# A helical minibinder interface on an Rrf2 family regulator

The target was an Rrf2 family transcriptional regulator from Aliidongia, possibly a single domain of the full protein. Its binding site was largely helical and brought together residues from both ends of the chain, with nonpolar side chains interspersed among charged ones.

Target sequence: MPASNGAETEQDAEALLRGLAAWLPRRFLLAIDIMLDVAFNGASGPLPAAELGQRQGLETRKLEAILQRLSRAGLLKSVRGPNGGYLLGSERGSITVGAIARAMMGQDKPTPFTESPSPTMRKVVLPMVERVHELVLAEFDRVSLTELCRLSRLAGLASKCDGIVDFVI

Starting binder, 83 residues in three helices: MLSPEEEFQRLIEEARRKFEEVLRRGGPDSAEEIVRIAVDAIRRGEEVLRRHADDPEALEYYQKFYAAIVADMLIYAFIALRQ

In silico complex, binder last:
């Protein structure tokens, strides 16, 4: 049976994706999209949750739980009233992918392994997983919302970021 | 001769340049290509680690390198999927 380098590379890529997907929950990815949406479209005033929901293809109630977490973390600011909605909570250069991740993890972290994990799980496997998780969060802290906007522009996505002073200096 | 830290940093920068080119070019396979670039970078980083097996700090540098490649891959692939 012939061994193919292409088949081995694709198996490795699939294994990497499966391993990484285990700690990238859907709500974290949605939170990144929401923060980019507000960064792109919020310069002219607060964005209503319904408008964000329409662009994201999400029911407003499902979206609101994410907005609430981002607001509580200070990453979004809510404005009350009939013309209210959401704005960025601080300058986009001070908002990081790591901060978004932490806001979505919050205090809801489950403890499924307190129900008698094996000694190897507790002493070897879990510490290794936690070390990798902390290192990746540290790398996410090196990526600001400004950088995400820049990468989005590089990818050909429409963006108000093209005219931002941060890019010009 | 480069230190292990310098070799890993070079690999990170090389991968980032390739990721940016994939985003600039676009296309339906961009996210998959980003993942393949990341896997290749990790394999090359394993070779760096093997060449520096006697350095007690090389494993720590490899772990930081691995995390950097993974983080970049996730961000770039996410953006590519929006193209």
């Amino acid at each position: 049976m012939p061994a193919s380098n292409g088949a081995e590379t694709e198996q490795d890529a699939e294994a990497l994706l499966r391993g990484l997907a285990a700690w990238l929950p859907r709500r974290f990815l949605l939170a990144i999209d929401i923060m980019l949406d507000v960064a792109f479209n919020g310069a002219s005033g607060p964005l209503p949750a319904a408008e964000l929901g329409q662009r994201q293809g999400l029911e407003t109630r499902k979206l609101e739980a994410i907005l609430q977490r981002l607001s509580r973390a200070g990453l979004l600011k809510s404005v009350r009233g009939p013309n209210g909605g959401y704005l960025l909570g601080s300058e986009r250069g001070s908002i990081t992918v790591g901060a978004i991740a932490r806001a979505m993890m919050g205090q809801d972290k489950p403890t499924p392994f307190t129900e008698s994990p094996s000694p190897t799980m507790r002493k070897v496997v879990l510490p290794m997983v936690e070390r990798v998780h902390e290192l990746v969060l540290a790398e996410f802290d090196r990526v600001s919302l400004t950088e995400l906007c820049r990468l989005s522009r590089l990818a050909g996505l429409a963006s108000k970021c093209d005219g931002i002073v941060d890019f010009v200096i | 001769m480069l230190s292990p830290e310098e070799e890993f940093q070079r690999l990170i920068e090389e991968a980032r340049r390739k990721f940016e080119e994939v985003l600039r070019r676009g296309g339906p396979d961009s996210a998959e290509e980003i993942v393949r670039i990341a896997v290749d970078a990790i394999r090359r980083g394993e070779e760096v680690l093997r060449r520096h097996a006697d350095d007690p700090e090389a494993l720590e540098y490899y772990q930081k390198f691995y995390a950097a490649i993974v983080a970049d891959m996730l961000i770039y692939a996410f953006i590519a999927l929006r193209q």

The binder's third helix initially lay along target L20, L24, L29, L135 and F140. Its first helix met target L151 and L154, and its second met target A13 and L17. Each mutant was built on the running best and compared with it. All structures and binding effects described here came from computation, not from measurement.

## The third helix and its flanks

The first mutant, M1→S + V39→I + L74→Q, was a better predicted binder than the starting design. In the third helix, L74 had rested against target L20 and L24. Glutamine kept the L24 contact, reached target F140 and hydrogen-bonded to the backbone of target L20. In the second helix, position 39 shifted from target A13 to L17 and R18, while the terminal residue stayed off the interface. Satisfying a backbone group may have helped, although no mutation was tested alone. All three were carried forward.

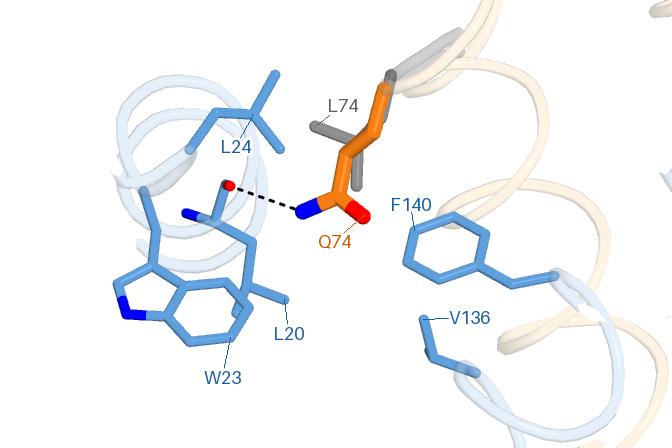
L74→Q beside target L20, L24 and F140, with the old side chain in gray, the new one in orange and target residues in blue. Here and below, any dashes link polar atoms that lie close in one sampled model; only those that persist from model to model count as bonds in the text.

R36→Y + R82→N was predicted to diminish binding and was not kept. Near the end of the third helix, R82 had formed a salt bridge with target D33 and leaned on target L157, albeit close to the like charge of target K160. The short, neutral asparagine only grazed D33 and L157. Y36 in the second helix offered just a faint contact with target E10, probably too little to replace the ion pair.

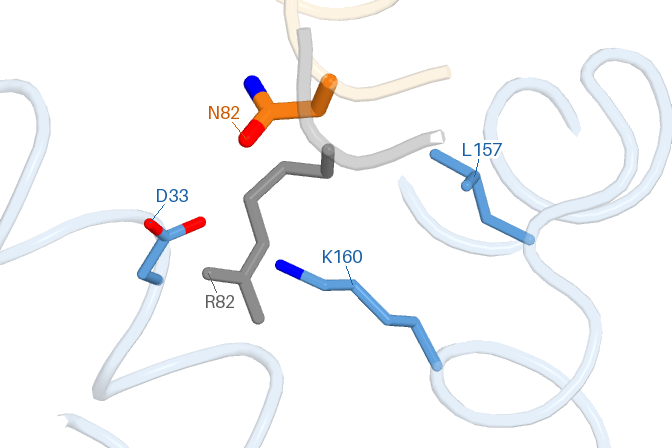
R82→N with target D33, L157 and K160.

R43→I + Q74→N + I75→Q was computed to be strongly unfavorable. The mutant could not be placed reliably on the target, so only the old contacts offered clues. Binder R43 had paired with target E14, Q74 had reached the backbone of target L20, and I75 had nestled against target F140 and V143. Removing the charge, shortening the amide or making a nonpolar contact polar could each have contributed.

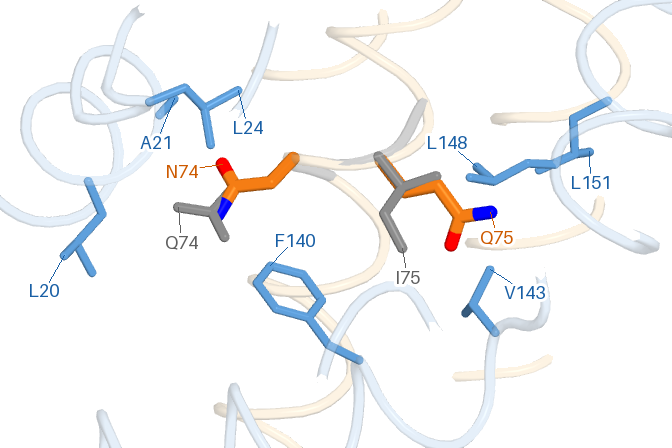
Q74→N + I75→Q laid onto the earlier design's pose, near target L20, L24, F140 and V143.

With R24→D + Y76→V, the design became a much poorer predicted binder, again without a dependable pose. R24 in the first helix and Y76 in the third had covered target L154 and L151, respectively. Both replacements were shorter and may have left these leucines exposed, while aspartate also reversed a charge.

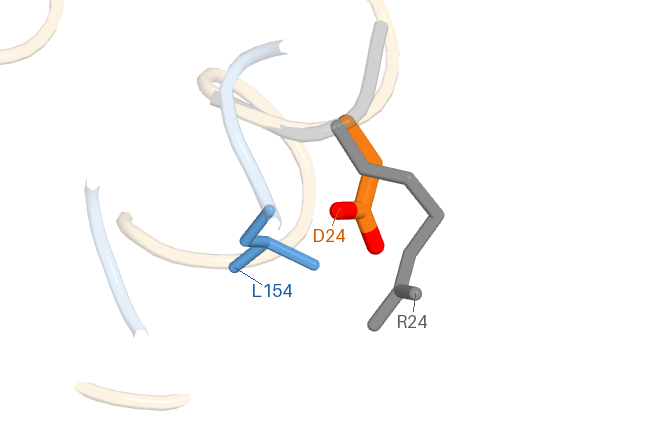
R24→D superimposed on the earlier design's pose, beside target L154.

I42→V + Q74→F was predicted to boost binding. Phenylalanine gave up the backbone hydrogen bond but retained target L24 and F140 and extended to target F28 and L29. This suggested that filling the leucine-rich, aromatic pocket was worth more than the polar interaction. In the second helix, V42 merely lost a marginal contact with target L17. Both mutations entered the running best.

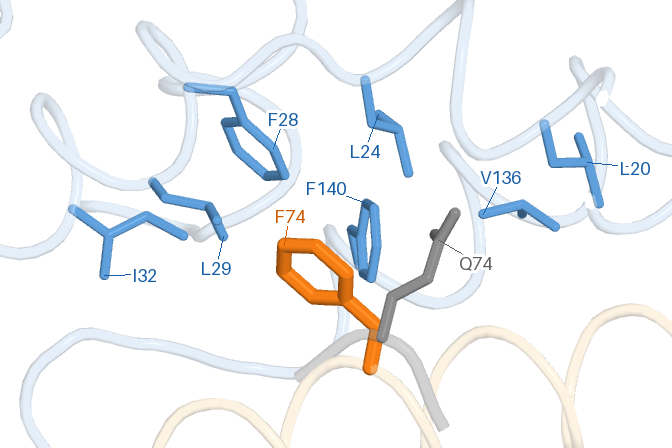
Q74→F among target L24, F28, L29 and F140.

The pair R43→I + I79→R was predicted to be very harmful, and no reliable complex emerged. Binder R43 had no persistent target contact in the running best at this stage, whereas I79 in the third helix sat against target L151. Placing a charge against that leucine was therefore the likelier cause, though it was not isolated.

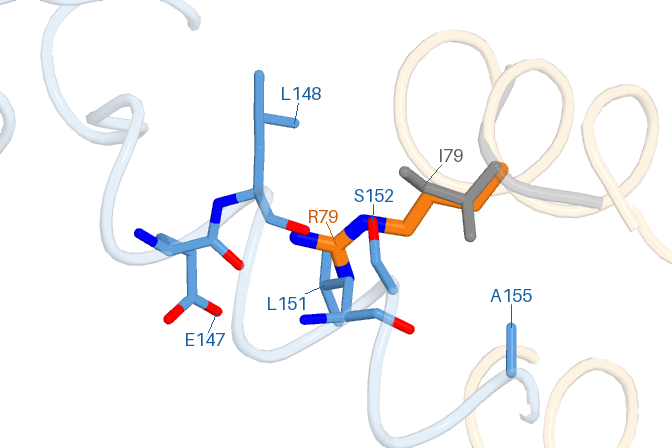
I79→R laid onto the earlier design's pose, with target L148, L151 and A155.

## The early third helix and the first helix

K64→P + V70→I gave a poorer predicted binder. K64 had lain against target L135, whereas proline only brushed target L135 and E139 and, lacking a backbone amide hydrogen, may have disturbed the third helix. Despite its extra carbon, I70 kept target L20 but lost target V136.

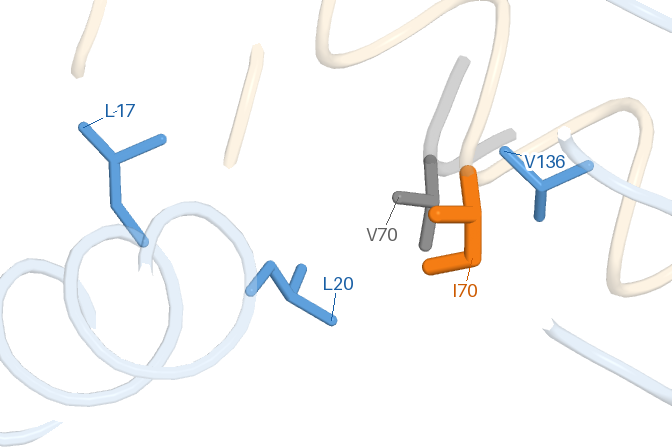
V70→I with target L17, L20 and V136.

L23→D + E60→W + I79→M was predicted to diminish binding sharply, leaving the binder's placement uncertain. L23 in the first helix had fitted against target L151, L154 and A155, a nonpolar patch ill suited to a carboxylate. Binder I79 had shared target L151, while E60 had scarcely reached target R131. Disruption of that patch was a plausible explanation, but the individual effects could not be separated.

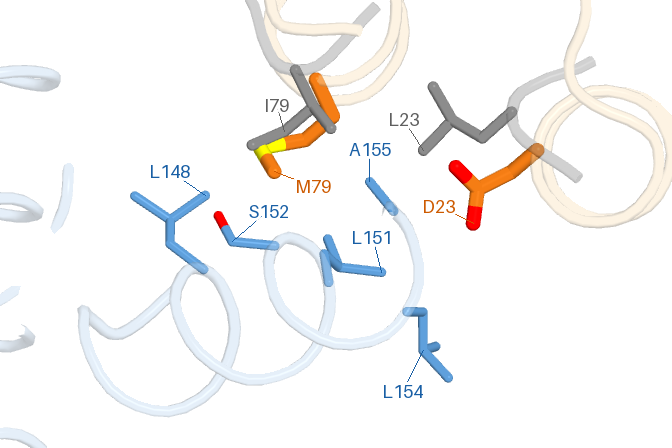
I79→M + L23→D near target L151, L154 and A155.

K64→H + A67→I was computed to be highly unfavorable. Histidine loosened the contact with target L135. I67 touched target L135 and V136 just as alanine had, but binder A68 lost target E139 and binder V70 lost target V136, although F74 gained target L20. The larger, branched side chain may have wedged closely apposed helices apart.

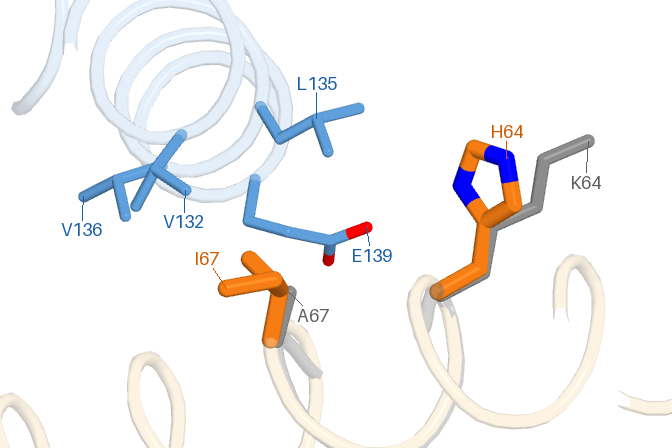
A67→I + K64→H with target L135, V136 and E139, the old binder laid onto the new pose.

The mutant E20→S + A67→V was also a far poorer predicted binder. In the first helix, serine abolished the salt bridge to target R150 and weakened the contact with target L154. V67 still met target L135 and V136, but binder V70 came away from target L20 and V136. Crowding at position 67 was again possible, compounded by the missing ion pair. The running best remained the design that had gained V42 and F74.

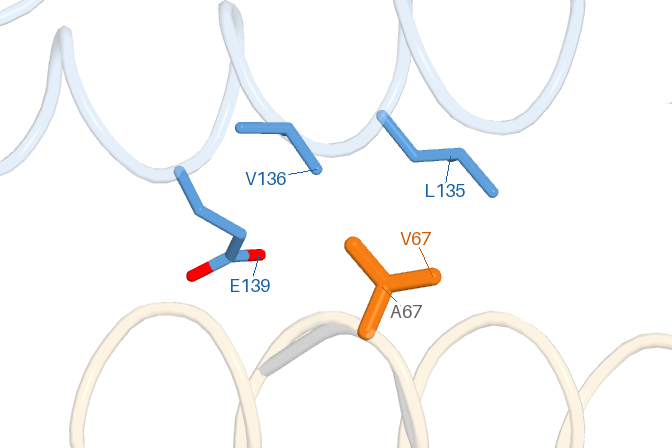
A67→V with target L135, V136 and E139, the old binder superimposed on the new pose.

## The second helix and the adjoining third-helix face

E46→I + V70→F was predicted to boost binding greatly. Where V70 had reached target L20 and V136, phenylalanine also engaged target L17, A21 and L24, bridging helices from opposite ends of the target chain. In the second helix, E46 had hardly touched target T9, but isoleucine settled against both T9 and A13. Elsewhere, binder R16 gained a salt bridge with target E139, and binder I39 and V42 met target E14 and A13, respectively. Broader nonpolar coverage probably underlay the gain, and both mutations were carried forward.

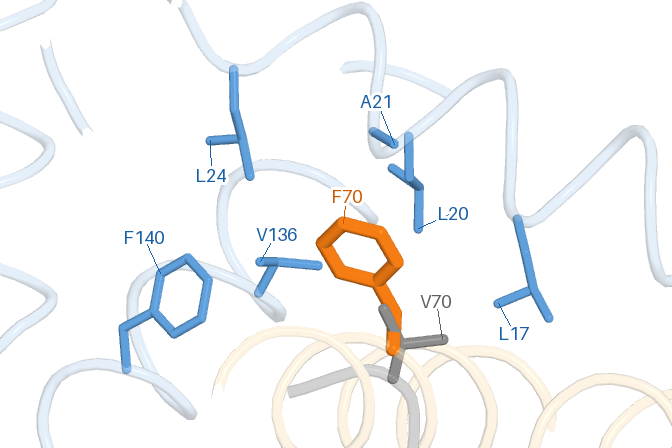
V70→F among target L17, L20, A21, L24 and V136.

A38→V + F70→I + F78→K was predicted to be severely harmful. Of the phenylalanine's partners, I70 retained only target L20. K78 formed a salt bridge with target D33 and kept target L29, but lost target I32. V38 in the second helix gave up a slight contact with target L17, and the ion pair between binder R16 and target E139 disappeared. The result was consistent with a need for a broad ring at position 70.

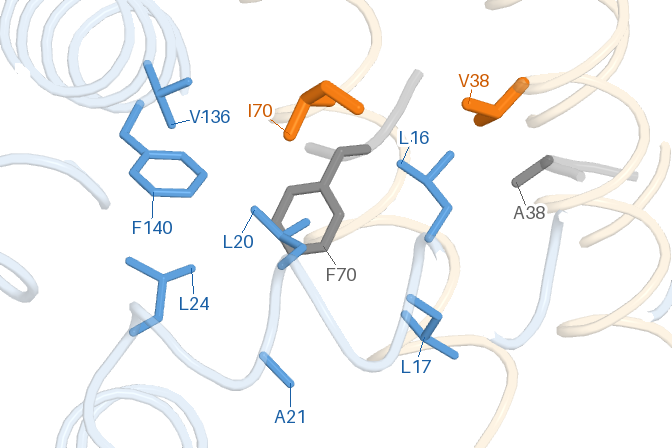
F70→I + A38→V with target L17, L20, A21, L24 and V136.

A38→V + I46→S yielded a much poorer predicted binder. The small, polar serine no longer reached target T9 or A13, and V38 again made no lasting contact. Binder V42 also lost target A13 and L17, and binder R43 lost target T9, as though the second helix had loosened. Removal of the isoleucine could account for this, but a cost from V38 could not be excluded.

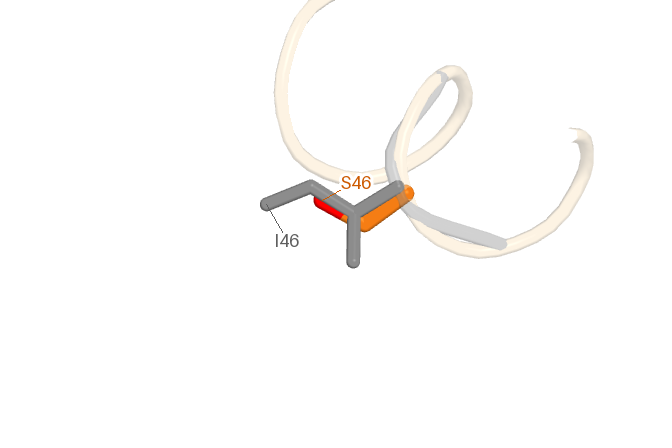
I46→S, with the old binder laid onto the new pose.

For Q63→T + A67→W, the computed effect was strongly unfavorable. T63 surrendered target V132 and only skimmed target L135. Tryptophan took up V132 in addition to target L135 and V136, yet binder R16, V42 and R43 lost their contacts with target E139, A13 and T9, respectively. Extra bulk at position 67 appeared to add local contact at the expense of the wider fit.

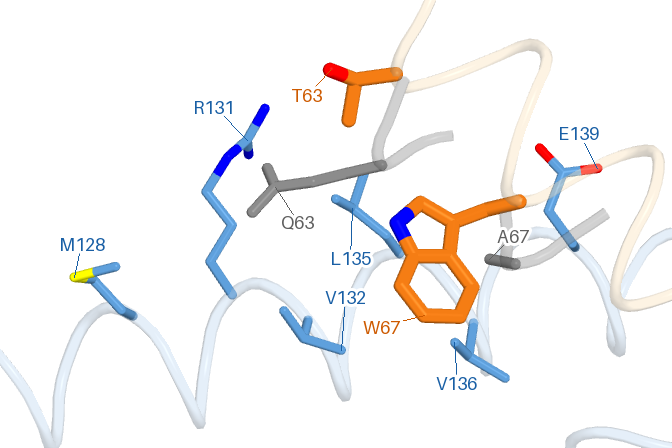
A67→W + Q63→T beside target V132, L135 and V136.

D54→G + Y66→L + F78→Q was predicted to be harmless, leaving binding about unchanged. Y66 had hydrogen-bonded to the backbone of target L16 and contacted target L16, L17, L20 and V132, of which leucine kept only L20. Q78 exchanged packing against target L29, I32 and D33 for hydrogen bonds to D33 and the L29 backbone. Loop position 54 stayed clear of the target, and binder I46 gained target D12. The new interactions may have offset the losses, but the contacts alone did not explain the balance. These mutations were not adopted.

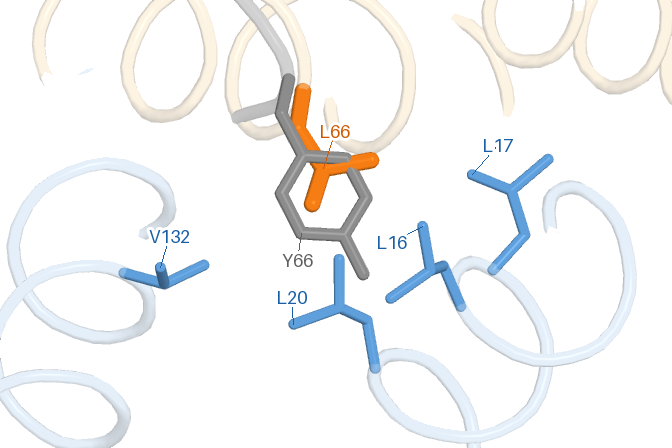
Y66→L with target L16, L17, L20 and V132.

## The assembled interface

The best design overall was the one produced by E46→I + V70→F, a far better predicted binder than the start, with a confidently modelled interface. In total it carried M1→S + V39→I + I42→V + E46→I + V70→F + L74→F, the last by way of glutamine.

Final sequence: SLSPEEEFQRLIEEARRKFEEVLRRGGPDSAEEIVRIAIDAVRRGIEVLRRHADDPEALEYYQKFYAAIFADMFIYAFIALRQ

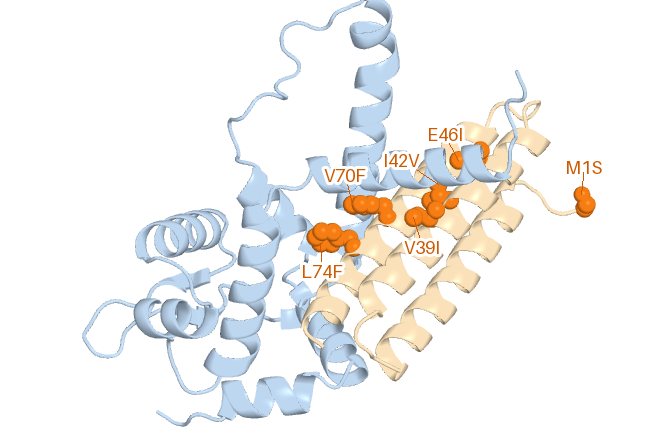
The whole final complex, with the target in pale blue, the binder in pale orange and side chains that differ from the start as orange spheres.

Because mutations always came in groups, the preferences at single positions remained inferences. The predictions favored a nonpolar third helix with aromatic rings at binder positions 70 and 74, covering the target surface formed by L17, L20, L24, F28, L29, V136 and F140. Around this core, they favored hydrophobic I46 against target T9 and A13, I75 against target F140 and V143, and L23, Y76 and I79 around target L151. Charged residues suited the rim, where binder R16, E20 and R82 paired with target E139, R150 and D33. Binder positions 66 and 78 seemed more permissive, accepting leucine and glutamine together.

The predictions also favored keeping alanine at binder position 67, since every mutant with a larger residue there fared much worse. They argued against proline within the third helix, against shortening the side chains that formed the rim's salt bridges or covered target L151 and L154, and against charged or polar replacements for the hydrophobic residues at binder positions 23, 46, 75 and 79.